# Fitting a minibinder to a DUF7344 domain

How does a small protein grip a surface that is part greasy and part charged? This site on a DUF7344 domain-containing protein from an unclassified Halorubrum mixes valine and tyrosines with lysines and arginines, so a binder must cover nonpolar patches without stranding the polar groups beside them.

The target sequence: MALSFDPVDGDTANRDGVLAESCVYDLLASSRRRVLLRYLDRNGGRAAFADATRAVAVAEGEDPAAAPSEYKHVYVSLYQSHVPKLEQAGVVEHDREAKTLALTERAAPLFAHLELELVPPARRRTLVSRLADRLG

The starting 79-residue minibinder: MKTLWDYLTEEEQSEIIKKFDEDPDKGIEYLFEKLESSDVDKVDKDDLKNLRDTFKHMAEDEGEGKDAAESLEDYLERL

Here is the predicted structure of the unmutated complex.
């Protein structure tokens, strides 16, 4: 028991299915992860890994056909770092046999924050005010 | 907690991929050279297996990376 903490009562059970605010900001700190998450959302929550990689590479201004080493760098970075980080948070499922990525329900809070993270800090107040006007 | 790849700058990551393209054994040597410079205490075998799997999947998807995957497989068998 000394070094492991098992969720046996309400302390950890209250966090099931809900991401901590600091985890949300950490996951959204990378432009590649933000682009990847938006791509999956636009494609109905699921896409082939290779298609997601191409979307990220294009968003970074890299033409996969003209810059194949840069495409490979994006592919490897998503496979090695970004997707595992999203998996560990329970936001994405990576089916390595089918080679697909899928959003989980746990991703929903990230998308609310993604709208704010797209806006430069100096303009963030204006966006929040516009969203408040639309909601009521 | 950082992964192995997180200890490398984006420029270092790009250079490593280019080295793998030129000569996979040079890619492996260059990877370790950069990791030693980045305060990585020990290369985890699982990190190398993940990198090999990345190249395998890329070879299946794009036709690129087969030689890199094979070189990493050979390296892993010697550990």
């Amino acid at each position: 028991m000394a070094l492991s903490f098992d969720p046996v009562d309400g302390d950890t059970a209250n966090r099931d299915g809900v991401l901590a605010e600091s985890c949300v900001y950490d996951l959204l700190a990378s432009s590649r992860r933000r682009v990847l998450l938006r791509y999956l959302d636009r494609n109905g929550g699921r896409a082939a890994f290779a298609d997601a990689t191409r979307a990220v590479a294009v968003a970074e201004g890299e033409d996969p056909a003209a810059a194949p080493s840069e495409y490979k760098h994006v592919y490897v970075s998503l496979y090695q770092s970004h997707v595992p980080k999203l998996e560990q948070a329970g936001v994405v499922e990576h089916d390595r046999e089918a080679k697909t990525l899928a959003l989980t329900e746990r991703a929903a809070p990230l998308f609310a924050h993604l709208e704010l993270e797209l806006v430069p800090p100096a303009r963030r107040r204006t966006l929040v005010s516009r969203l408040a006007d639309r909601l009521g | 907690m950082k992964t192995l790849w997180d200890y490398l700058t984006e420029e270092e990551q790009s250079e490593i991929i280019k080295k793998f393209d030129e000569d996979p054994d040079k890619g492996i040597e260059y990877l370790f050279e950069k990791l030693e410079s980045s305060d990585v205490d020990k290369v985890d075998k699982d990190d190398l297996k993940n990198l090999r799997d990345t190249f395998k999947h890329m070879a299946e998807d794009e036709g690129e990376g087969k030689d890199a995957a094979e070189s990493l497989e050979d390296y892993l068998e010697r550990l």

All structures and binding effects here are computed, and none is measured. Each round alters the working design, the best so far, which at first is the starting sequence.

## N50S and M58A

What affinity change is expected from N50S with M58A? A decrease. The binder's Ser50 adds a hydrogen bond to target Gln80, but Ala58 loses methionine's packing on target Lys72 and its backbone hydrogen bond to Tyr75. The shorter side chain at 58 is a plausible cause, though neither substitution is tested alone.

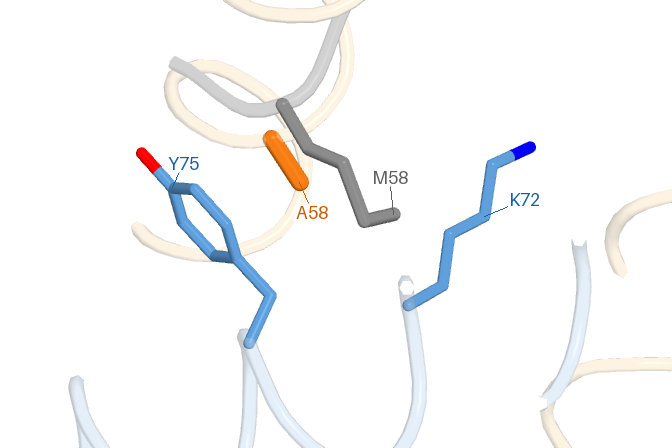
M58A beside target Lys72 and Tyr75, with the old side chain gray, the new one orange and target residues blue. Only one of the repeated predictions is pictured each time, with dashes for its possible hydrogen bonds; the text goes by what most predictions agree on, which may be fewer bonds.

## I17N and K18E

Do I17N and K18E undermine the working design's predicted binding? Yes, severely, leaving no reliable bound arrangement. The binder's Ile17 rests against target Lys72, His73 and Val76, while its Lys18 only grazes the target. Putting a polar amide on that partly nonpolar patch seems the likelier problem.

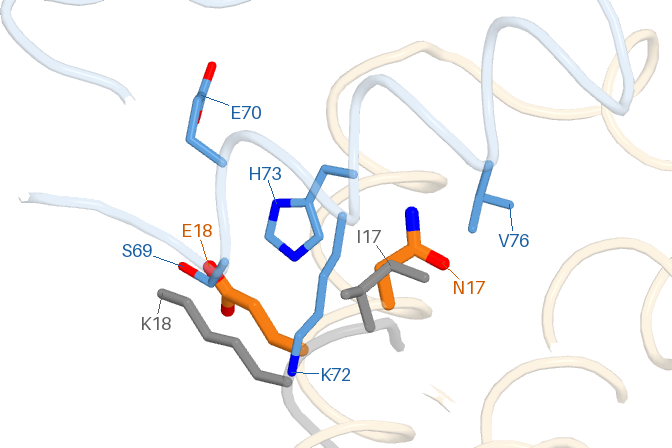
I17N and K18E with target Ser69, Glu70, Lys72, His73 and Val76.

## E60D and E62R

Is the variant with E60D and E62R predicted to bind less well than the working design? Yes, a decline is expected. The shorter Asp60 gives up the binder's salt bridge from that position to target Lys99. Binder Arg62 still lies against target Tyr71 but cannot pair with the like-charged Arg54. Either change could contribute.

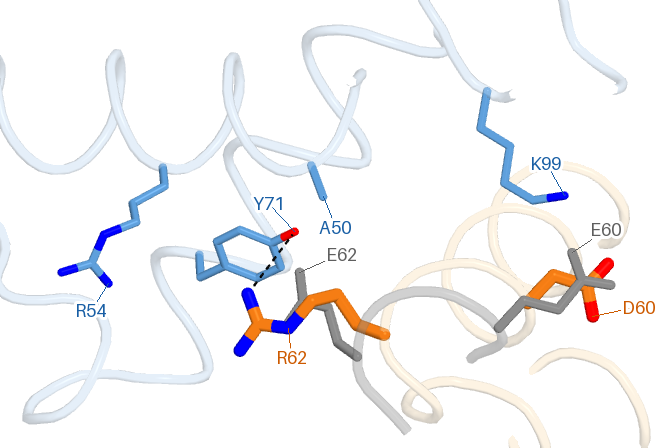
E62R and E60D with target Ala50, Arg54, Tyr71 and Lys99.

## D53F

If built, would the D53F variant beat the working design? Probably not; it is predicted to fall short. The new ring packs against target Tyr79, which aspartate only brushes, but the binder's Trp5, Asp6 and Glu10 lose contacts with target Ser77, Ser81 and Arg32, respectively. A local gain apparently comes at a cost elsewhere.

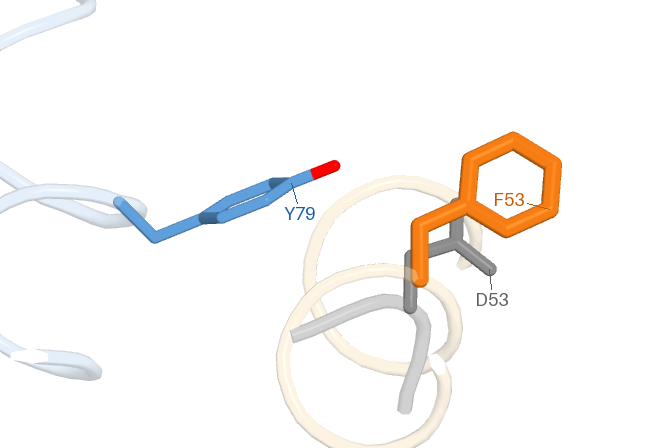
D53F beside target Tyr79.

## F55L and E62D

Is binding lost with F55L and E62D? Yes, predicted binding declines sharply, and no dependable complex emerges. Leucine replaces the binder ring that sits on target Val76, while aspartate shortens the acid that reaches target Arg54. This round alone cannot separate their effects.

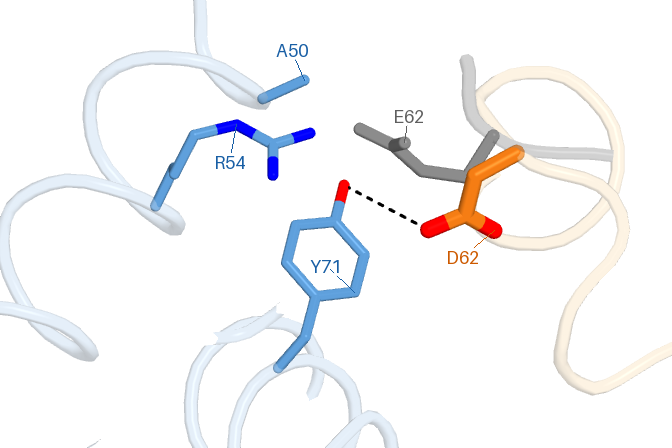
E62D with target Ala50, Arg54 and Tyr71.

## F55I

How is affinity expected to change with F55I? It falls steeply, with no trustworthy binding geometry. Isoleucine is hydrophobic like the binder's Phe55, so greasiness alone is evidently insufficient. A flat ring may fit against target Val76, or support the binder's own fold, in a way that a branched chain cannot.

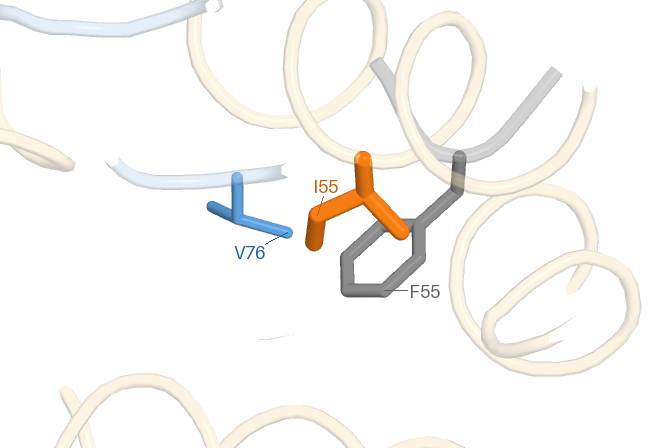
F55I near target Val76, with the variant laid onto the earlier design's pose.

## F55Y and E64D

Do F55Y and E64D undercut the working design? No, the variant is predicted to keep pace, though it is not adopted. The binder's Tyr55 still packs on target Val76, and its Asp64 keeps the salt bridge to target Lys72. Each preserves the original chemistry, supporting the idea that position 55 needs a ring.

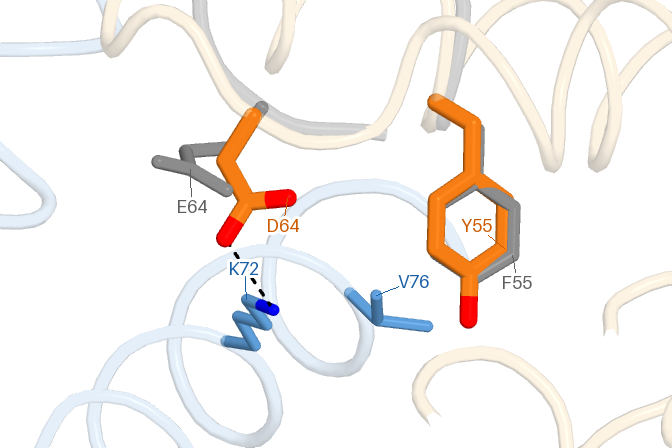
E64D and F55Y with target Lys72 and Val76.

## E60H and D61N

Should we expect E60H and D61N to lower predicted affinity? Yes, much poorer binding is expected. Both new binder residues touch target Lys99, and Asn61 retains the hydrogen bond to target Tyr75, but neither forms the old salt bridge to the lysine. Removing the negative charge here is the likely cost.

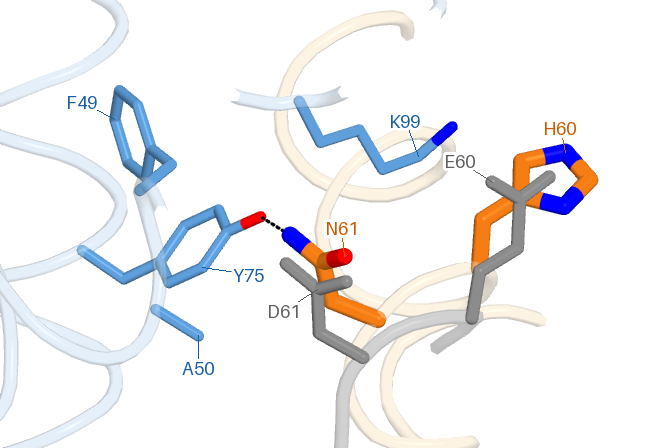
D61N and E60H with target Phe49, Ala50, Tyr75 and Lys99.

## D53S and E62D

Would a variant carrying D53S and E62D outdo the working design? Probably not; they are predicted to be even, so nothing carries forward. The binder's Ser53 makes no lasting contact. Its Asp62 loses the salt bridge to target Arg54 but still packs against and hydrogen-bonds to Tyr71. That bridge looks dispensable, which points to F55L as the trouble in the earlier pairing with E62D.

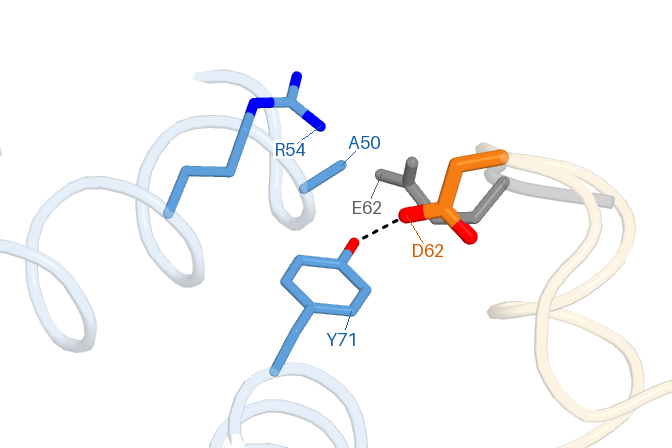
E62D beside target Ala50, Arg54 and Tyr71.

## I17Y

Does I17Y cost binding? Yes, the predicted loss is large, and the binder finds no convincing placement. Tyrosine is probably too bulky for the space isoleucine fills among target Lys72, His73 and Val76. With the asparagine variant, this suggests that both size and polarity matter.

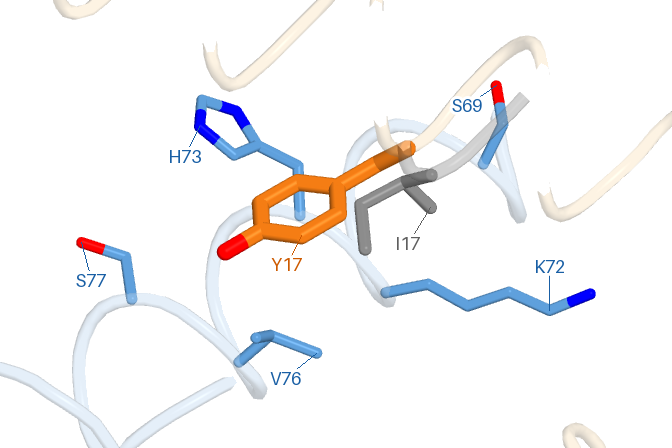
I17Y with target Ser69, Lys72, His73, Val76 and Ser77.

## E10L and I17E

What are E10L and I17E expected to do to affinity? A large decrease is predicted, again without a credible complex. Leucine cannot make the binder's salt bridge to target Arg32, and Glu17 brings a charge up against target Val76. The Arg32 bridge also disappears with F55Y and E64D at no net cost, so position 17 is the stronger suspect.

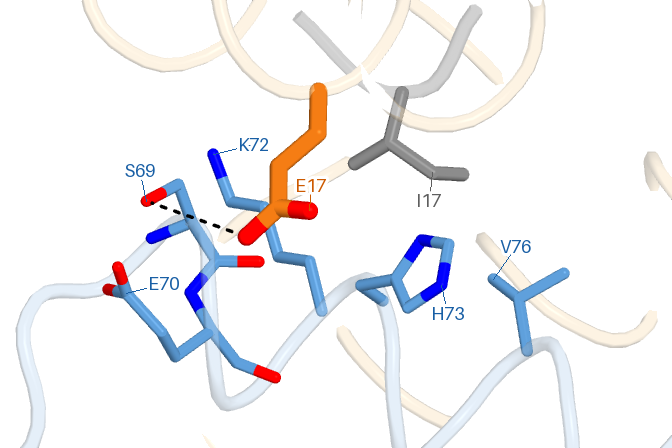
I17E with target Ser69, Glu70, Lys72, His73 and Val76.

## T54G

Does T54G undermine what the working design does well? No, it is predicted to improve on it, and the variant becomes the working design.

The binder's Thr54 packs on target Val76 and Tyr79 and hydrogen-bonds to Gln80, whereas glycine merely skims Tyr75 and Tyr79. Meanwhile, binder Trp5 and Gln13 gain hydrogen bonds to target Ser77, although some contacts around binder positions 57 to 61 lapse. Glycine usually destabilizes a helix, but here removing the side chain may let the surfaces settle together better.

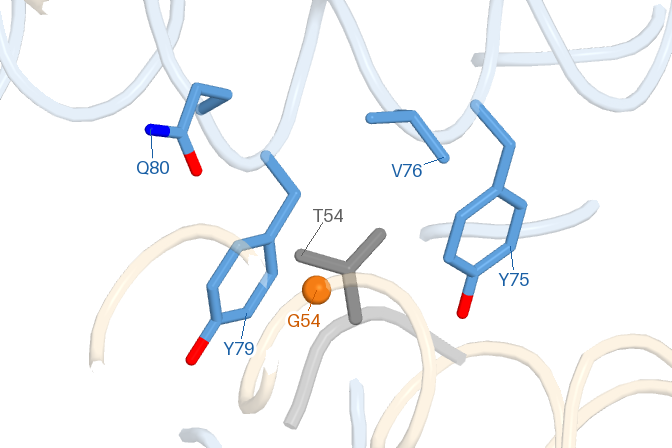
T54G with target Tyr75, Val76, Tyr79 and Gln80.

## D53F and G54I

Are D53F and G54I predicted to weaken binding? Yes, a steep drop is expected, with the bound position left uncertain. The binder's Asp53 now lies against target Tyr79, and both substitutions add bulk near that ring. Isoleucine may crowd the space glycine opened, but D53F was already unfavorable alone and may share the blame.

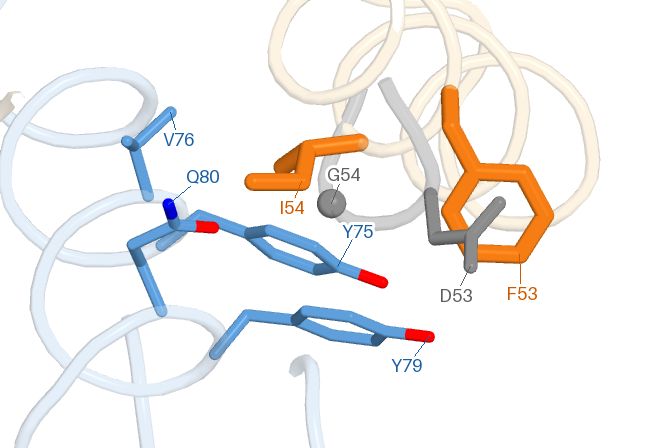
G54I and D53F with target Tyr75, Val76, Tyr79 and Gln80.

## D61E and E62Q

Would D61E with E62Q be expected to bind better than the working design? Probably not; the prediction is a tie, and the working design stays. The binder's Glu61 and Gln62 still pack on target Tyr75 and Tyr71, but lose the hydrogen bonds to them and the salt bridge to Arg54. The binder shifts, moving its Trp5 from target Val76 and Ser77 toward Ser81, and new contacts perhaps offset the losses.

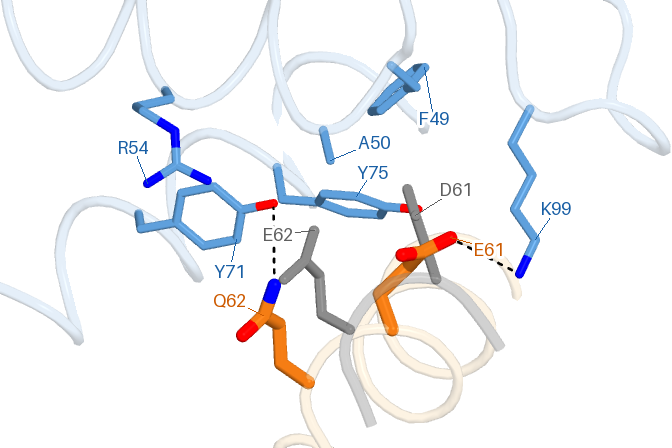
D61E and E62Q with target Phe49, Ala50, Arg54, Tyr71, Tyr75 and Lys99.

## K2R and D67T

Is binding lost with K2R and D67T? No, a gain is predicted, and both join the working design. Neither binder position touches the target consistently, before or after, and a few interactions elsewhere disappear, including binder Asp6's salt bridge to target Lys85. The contacts do not explain the improvement.

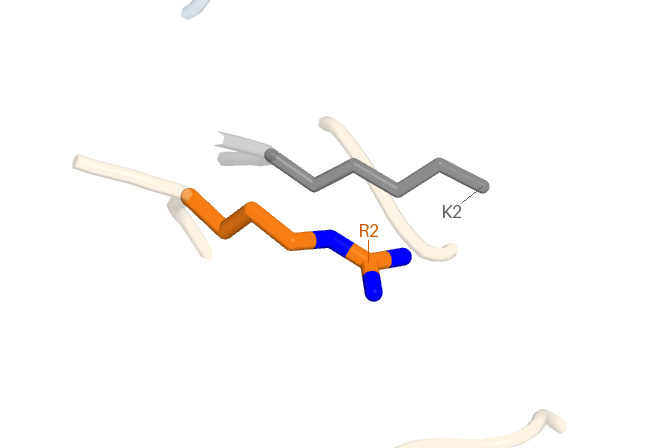
K2R, with no target residue close enough to be drawn.

## P24T and G27A

What affinity change is expected from P24T and G27A? An increase, so both are kept. These positions in the binder's second helix have no sustained target contact in either version. Alanine favors helices more than glycine does, so a steadier fold is conceivable, but the interface offers no explanation and neither substitution is isolated.

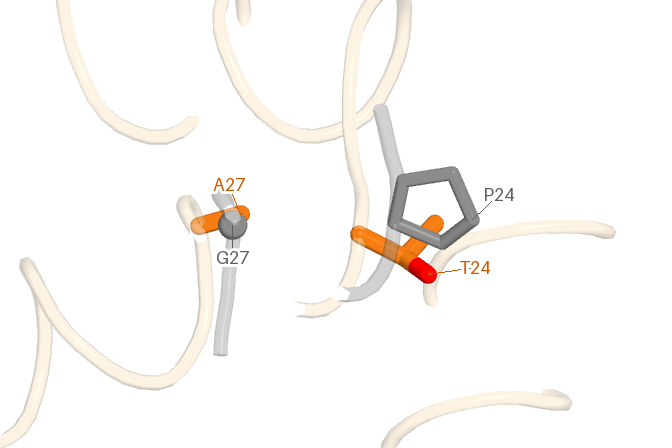
P24T and G27A, with no target residue near enough to be drawn.

## What this target wants

The best design carries K2R, P24T, G27A, T54G and D67T. It is predicted to bind far better than the start, with a confidently modelled interface.

Its sequence: MRTLWDYLTEEEQSEIIKKFDEDTDKAIEYLFEKLESSDVDKVDKDDLKNLRDGFKHMAEDEGEGKTAAESLEDYLERL

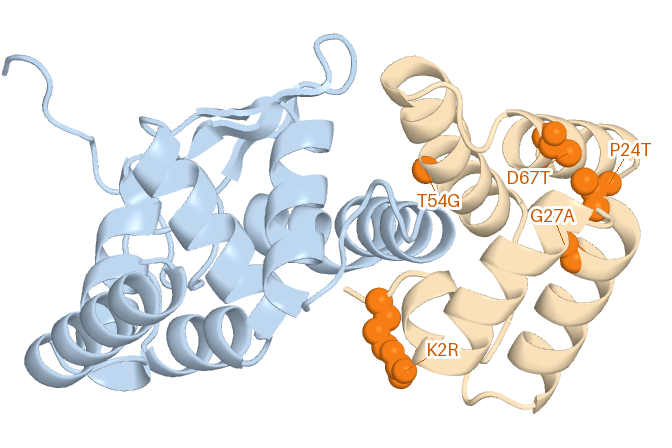
The whole final complex, with the target pale blue, the binder pale orange and side chains that differ from the start as orange spheres.

The predictions favor a nonpolar center around target Val76, covered by the binder's Trp5, Ile17, Phe55 and Met58. Position 17 does best with isoleucine's compact hydrophobic shape, position 55 with an aromatic ring, and position 54 with no side chain. Binder His57 nestles among target Tyr75, Tyr79 and His94, though it is never varied.

Around that center, the predictions favor acids facing the target's lysines: binder Asp21 and Glu64 at Lys72, and Glu60 and Asp61 near Lys99. Binder position 62 appears to tolerate aspartate or glutamine against target Tyr71.

The modelled results argue against polar or bulky residues at binder position 17, branched aliphatic ones at 55, added bulk at 53 and 54, and removing both acids at 60 and 61. Shortening Met58 and placing a positive charge at 62 also look unfavorable, though each appears only alongside another substitution.